The target was a transcriptional regulator from Pseudomonadaceae.

Target sequence: MEQSPIQKAVAVAGSQTALARALGCTPQNVQHMCATGSVPAKHVLKIEASTGVSRTELRPDLYPASSADHAQKIPLECQSEQTGNHAGRASSTGVAQ

Starting nanobody (VHH), numbered sequentially: QVQLQESGGGLVQAGGSLRLSCTASGRTGPIIEMGWFRQAPGKEREFVATVNWVSGRTDYADSVKGRFTISRDNAKNTVYLQMNSLKPEDTAVYYCAARKFTPLGDSNEFAYWGQGTQVTVSS

The predicted pose of the binder on its target:
Amino acid sequence: MEQSPIQKAVAVAGSQTALARALGCTPQNVQHMCATGSVPAKHVLKIEASTGVSRTELRPDLYPASSADHAQKIPLECQSEQTGNHAGRASSTGVAQ
Amino acid sequence: QVQLQESGGGLVQAGGSLRLSCTASGRTGPIIEMGWFRQAPGKEREFVATVNWVSGRTDYADSVKGRFTISRDNAKNTVYLQMNSLKPEDTAVYYCAARKFTPLGDSNEFAYWGQGTQVTVSS
Repeated sequence: MEQSPIQKAVAVAGSQTALARALGCTPQNVQHMCATGSVPAKHVLKIEASTGVSRTELRPDLYPASSADHAQKIPLECQSEQTGNHAGRASSTGVAQ
Repeated sequence: QVQLQESGGGLVQAGGSLRLSCTASGRTGPIIEMGWFRQAPGKEREFVATVNWVSGRTDYADSVKGRFTISRDNAKNTVYLQMNSLKPEDTAVYYCAARKFTPLGDSNEFAYWGQGTQVTVSS
């Protein structure tokens, strides 16, 4: 048996409680989703955003995979955090890798 | 902090092929999605391809569908971009990008970026 999409989402989050926190719901709600394999429509997009498990896997009845060109991915106009583009090779003396 | 290191860029003739690699290191935690964006001089950075790390599902910009293939190796924290049938308009700096899970349910924006690798396609 393959792992269900909601179980994959829990694995990414590390626990049912962590996923519940990301969704703004109770851990018992997440446990119910895992037990039934059924993800309420209202959580599908948030689960996708939080864990990377796609909406088409979570609810294929609502989001057909074959017709789903996702909305264009938009890069940040400016970076929200420091990128790996800092001068790592220009580290000062005394810094060991 | 996640560091992304691209490799495989270079100069190639039109119709040729090139394979880019990007390896995540440092505090890699659960990566949710990785992929590639590109930016030509004087143009906006544009989406090229992504792969969902958990599901393996891929997504491509229309301009590269059928020519580019993204794949991943979860054990090595590495994503690959196979670029075939290259055209001069594919010339750009290609950036590896990633996003990770956070307990606060932040946006799905790509927050981690590599330094970029130049791809030049000559006619």

All structures and binding changes here were computational predictions, not measurements.

The first variant was I32V/A111S, in the binder's CDR1 and CDR3. The starting design could not be placed reliably on the target, so neither old residue had assignable contacts. With this pair, predicted association seemed to hold. The placement remained uncertain, and the start stayed the running best.

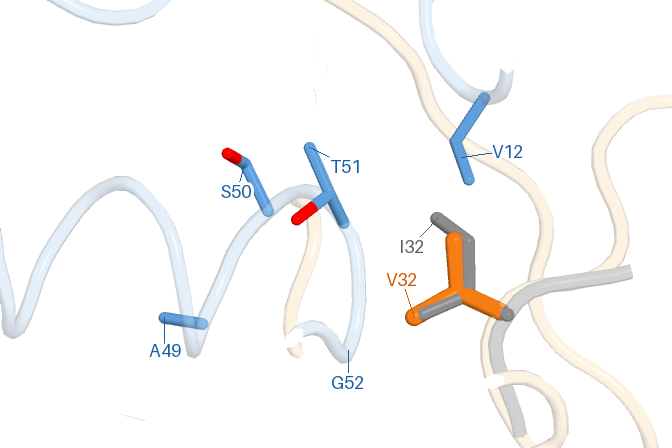
I32V with the old binder overlaid on the new pose, near target Val12 and Ala49 to Gly52, with the old side chain gray, the new one orange and target residues blue. The close-ups each come from a single predicted structure, whose polar contacts are dashed; only those that persist from model to model count as bonds in the text.

I32L/T50I/N52D/G105M spanned all three CDRs, again at positions without defined contacts. The predicted verdict was detrimental. With neither design settling on the target, no structural explanation was available.

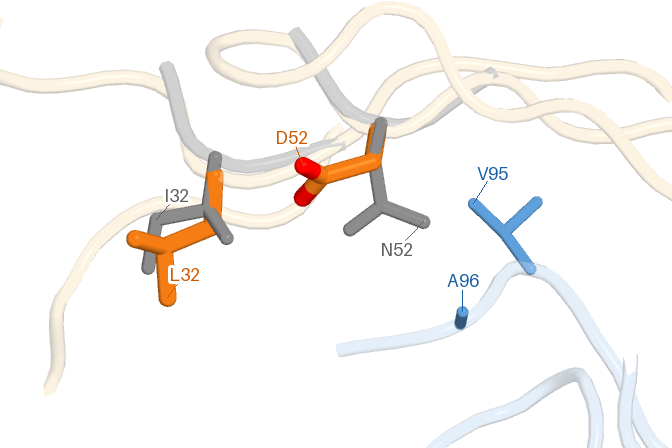
I32L and N52D with the old binder overlaid on the new pose, near target Val95 and Ala96.

P30S/I32V/S107W/A111S altered CDR1 and CDR3 of the same unplaced start. Predicted binding improved greatly, and this became the running best. In a now well-defined complex, binder Trp107 lay against target Ala22, Lys46, Ala49 and Ser50, and Val32 against Thr51. Ser30 and Ser111 only grazed target Val12 and Leu76, respectively. Since I32V/A111S had done little, the gain presumably needed P30S, S107W or both. The broad indole, covering small helical side chains, was the likelier contributor.

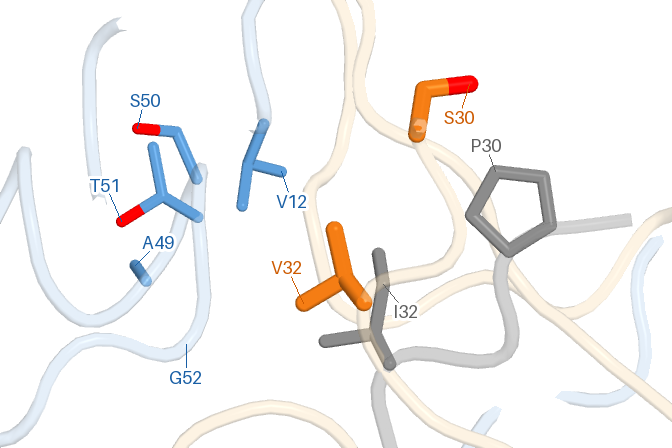
I32V and P30S near target Val12 and Ala49 to Gly52.

D59N/F101V changed CDR2 Asp59, which hydrogen-bonded to target His70 and touched Lys73, and CDR3 Phe101, which nestled among target Ala13, Ala18, Leu19, Ala22, Ser50 and Thr51. Relative to the running best, the predicted interaction was much weaker. No dependable placement survived. Losing a negative charge beside lysine or underfilling a largely nonpolar patch could each have been responsible.

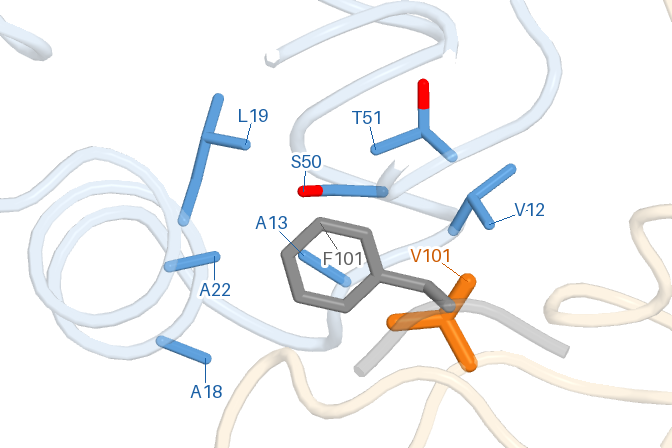
F101V among target Val12, Ala13, Ala18, Leu19, Ala22, Ser50 and Thr51.

V54M replaced a CDR2 valine that rested against target Val53. According to the structural model, it sharply decreased binding. The complex became uncertain, suggesting that the site suited a compact, branched side chain better than a long, flexible one.

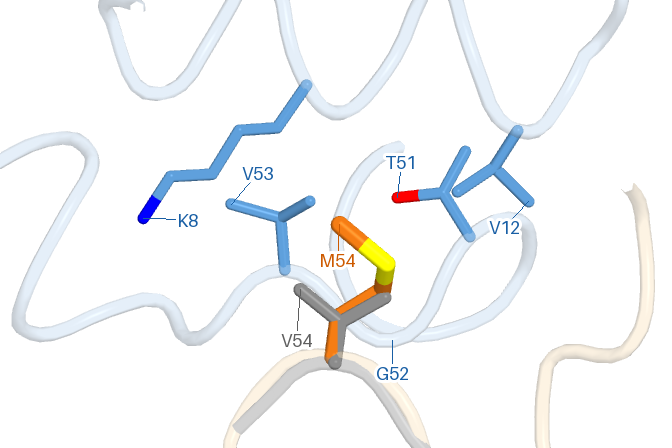
V54M overlaid on the earlier pose, near target Lys8, Val12 and Val53.

S30G/P103T changed CDR1 Ser30, at the edge of target Val12, and CDR3 Pro103, which contacted target Arg21. The variant was predicted to bind better and became the running best. The binder shifted, with Gly30 still skimming Val12 and Thr103 reaching Ala18 as well as Arg21. Either the added contact or greater backbone freedom in the loops might have helped.

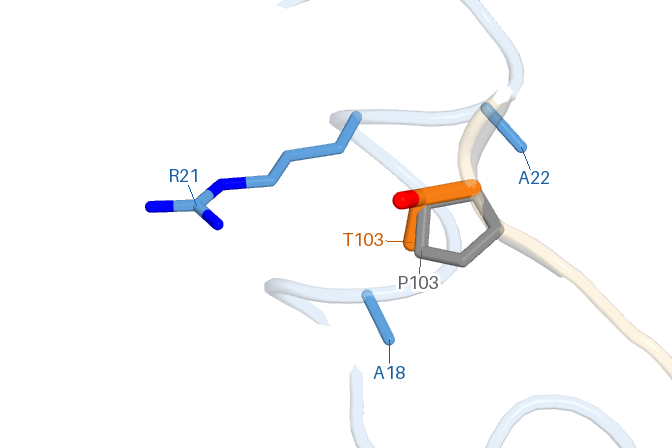
P103T beside target Ala18, Arg21 and Ala22.

D59E/E109G lengthened binder Asp59, now salt-bridged to target Lys73, and removed the side chain of CDR3 Glu109, which lay along target Ile74 and Leu76. With these substitutions, predicted association seemed to deteriorate severely. The model could no longer position the binder with confidence. Glutamate kept the charge but may have misplaced it, while glycine gave up contact surface and may have loosened CDR3.

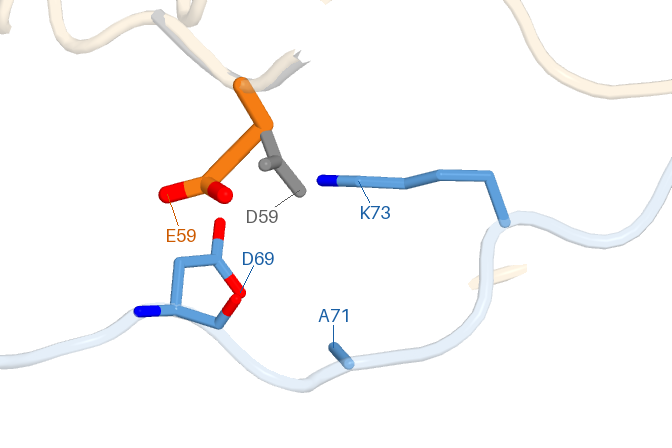
D59E overlaid on the earlier pose, near target Asp69, Ala71 and Lys73.

D106P replaced a CDR3 aspartate that had no persistent contact with the target. The predicted verdict was beneficial, and the substitution was carried forward. Pro106 made no lasting contact either, so the interface offered no direct explanation. Proline restricts the backbone and may have steadied the loop next to Trp107.

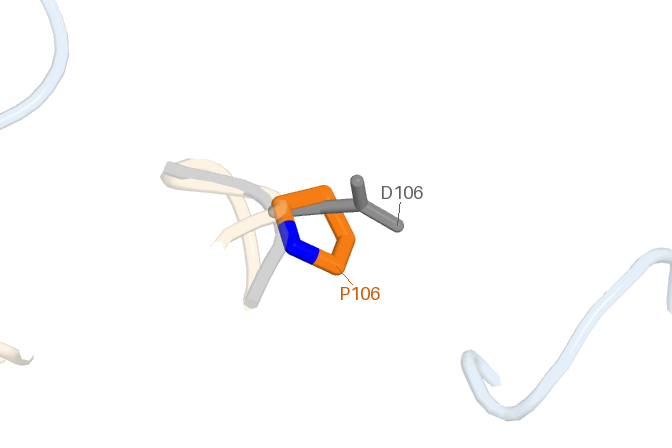
D106P, with no target residue close enough to draw.

V32S/S55N/R99M/W107S changed binder Val32, against target Ser50 and Thr51; Ser55, brushing Gly52 and Ser54; Arg99, hydrogen-bonded to the Ala49 backbone; and Trp107, on its helical patch. Predicted binding deteriorated greatly versus the running best. The placement became unreliable. Nonpolar surface and a hydrogen-bond donor had been removed together around target Ala49 to Thr51, so no single substitution could be blamed.

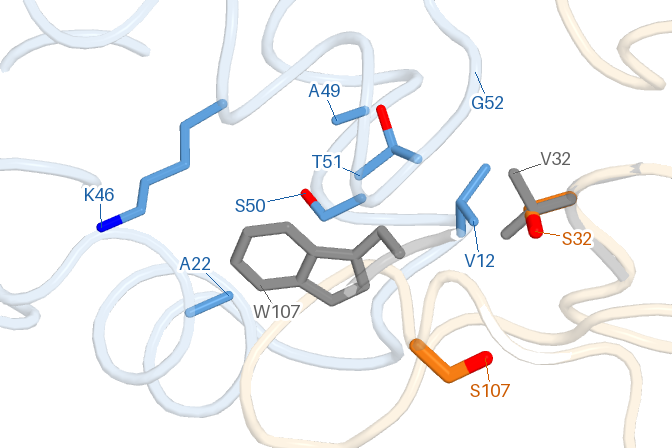
W107S and V32S overlaid on the earlier pose, near target Ala22, Lys46 and Ala49 to Thr51.

E33N/F101W neutralized CDR1 Glu33, another salt-bridge partner of target Lys73, and enlarged binder Phe101, whose site now included target Val12. The modelled interaction was far weaker than for the running best. No clear binding mode emerged. Tryptophan may have overfilled a site that valine underfilled, although both Phe101 variants also removed an acid near Lys73.

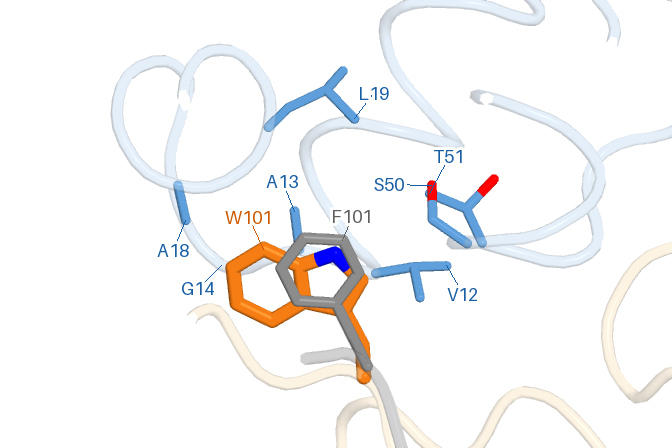
F101W overlaid on the earlier pose, near target Val12, Ala13, Ala18, Leu19, Ser50 and Thr51.

W107H alone changed the binder ring covering target Ala22, Lys46, Ala49 and Ser50. According to the structural model, it decreased binding. The binder shifted and His107 only grazed Ala49, which binder Pro106 now also contacted. The smaller, more polar ring apparently could not span the patch, which supported a role for Trp107 in the earlier gain.

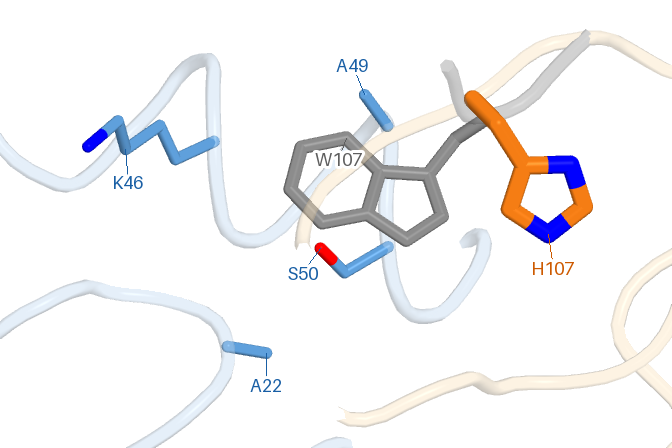
W107H beside target Ala22, Lys46, Ala49 and Ser50.

E33L/T103S/W107V/S111T changed binder Glu33, paired with target Lys73; Thr103, against Ala18 and Arg21; Trp107, on the helical patch; and Ser111, just reaching Leu76. The variant was predicted to bind much worse. It adopted a different pose in which Leu33, Val107 and Thr111 had no stable contacts. Ser103 retained Ala18 and Arg21 and added a backbone hydrogen bond with target Ala22, which presumably could not offset losing the salt bridge and the indole.

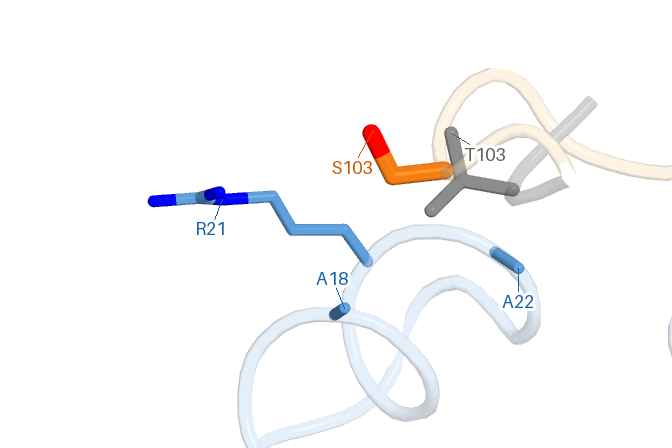
T103S beside target Ala18, Arg21 and Ala22.

T103P restored the original proline where binder Thr103 touched target Ala18 and Arg21. With it, predicted association seemed to hold, and the running best kept threonine. Pro103 contacted only Arg21, while framework Trp113 gained contact with target Cys78. The Ala18 contact thus looked dispensable. The earlier S30G/P103T gain may have owed more to Gly30, though Pro106 had been added since.

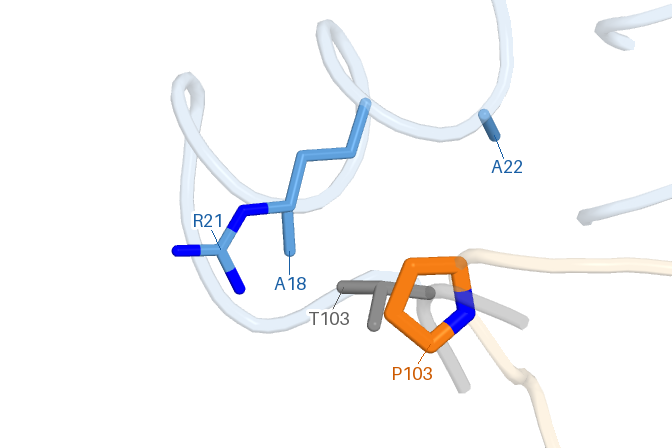
T103P beside target Ala18, Arg21 and Ala22.

D59Q/N108M replaced binder Asp59, salt-bridged to target Lys73, and CDR3 Asn108, which hydrogen-bonded to the backbone of target Gln72 and, through its own backbone, to that of Ile74. The predicted verdict was strongly detrimental. In a shifted pose, Gln59 merely brushed Ile74 and Met108 brushed Ala49. Binder Asn52 gained contact with target Gly52, but Glu33 lost its salt bridge and framework Phe37 lost Lys73 and Pro75. The contacts holding this target loop appeared to depend on one another.

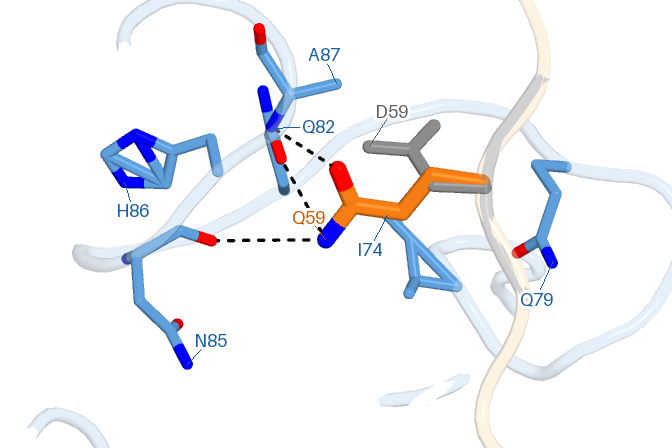
D59Q with the old binder overlaid on the new pose, near target Ile74, Gln79, Gln82 and His86.

V32W/E33R/T50F/D59E changed binder Val32, against target Ser50 and Thr51, together with Glu33, Thr50 and Asp59, which all contacted target Lys73. Predicted binding deteriorated sharply versus the running best. The model found no convincing arrangement. Arginine would be expected to repel the lysine, and the new aromatic rings may have crowded sites that had held small side chains.

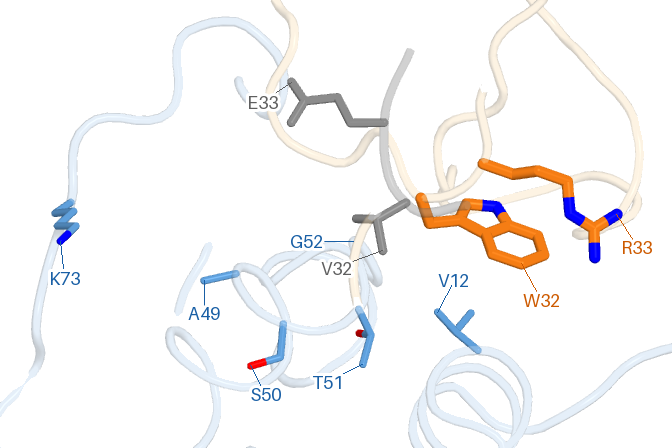
V32W and E33R near target Val12, Ala49 to Gly52 and Lys73.

S55G removed a CDR2 side chain that lightly touched target Gly52 and Ser54. The predicted interaction was neither stronger nor weaker, and the running best kept serine. The binder shifted, Gly55 skimmed target Glu57, and binder Asn52 met target Gly52 and hydrogen-bonded to its backbone. The serine seemed peripheral enough for a neighbor to compensate.

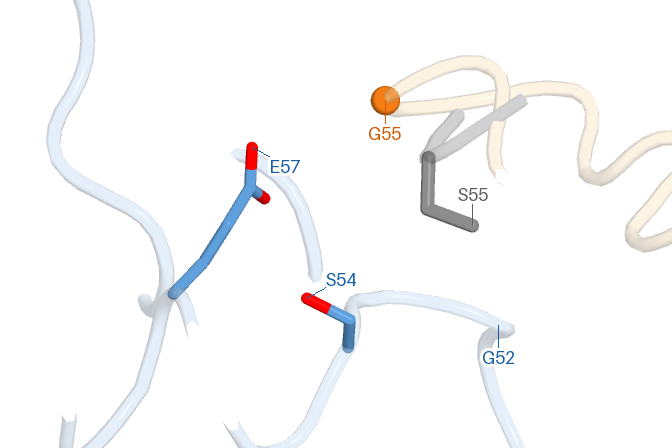
S55G near target Gly52, Ser54 and Glu57.

The overall best was the variant that introduced D106P, which carried P30G/I32V/P103T/D106P/S107W/A111S relative to the start. It had a well-defined modelled interface and far better predicted binding than the starting design.

Final sequence: QVQLQESGGGLVQAGGSLRLSCTASGRTGGIVEMGWFRQAPGKEREFVATVNWVSGRTDYADSVKGRFTISRDNAKNTVYLQMNSLKPEDTAVYYCAARKFTTLGPWNEFSYWGQGTQVTVSS

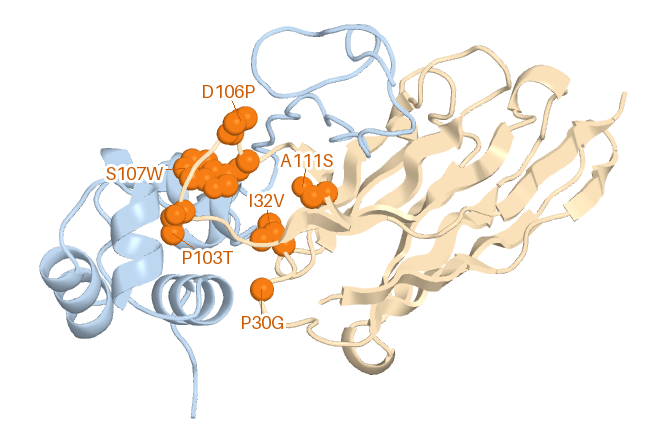
The whole final complex, with the target pale blue, the binder pale orange and side chains that differ from the start as orange spheres.

The predictions favored a binder that held two regions of the target. On the helical surface, they favored a large aromatic, Trp107, over target Ala22, Lys46, Ala49 and Ser50, and a compact Val54 against target Lys8 and Val53. Binder Phe101 filled the neighboring nonpolar patch, Val32 covered Ser50 and Thr51, Arg99 bonded to the Ala49 backbone, and Arg57 paired with Glu48.

On the target loop from Gln72 to Leu76, they favored acids, Glu33 and Asp59, around Lys73, flanked by binder Phe37, Phe47 and Thr50. Binder Asn108, Phe110 and Trp113 hydrogen-bonded to that loop's backbone, and Glu109 lay along it. Away from direct contact, they favored proline at binder position 106, while position 55 tolerated serine or glycine and position 103 threonine or proline.

The clearest changes to avoid were a smaller residue at binder position 107 and methionine at 54. Resizing Phe101, lengthening Asp59 or removing either acid near target Lys73 also accompanied large predicted losses, though always alongside other substitutions.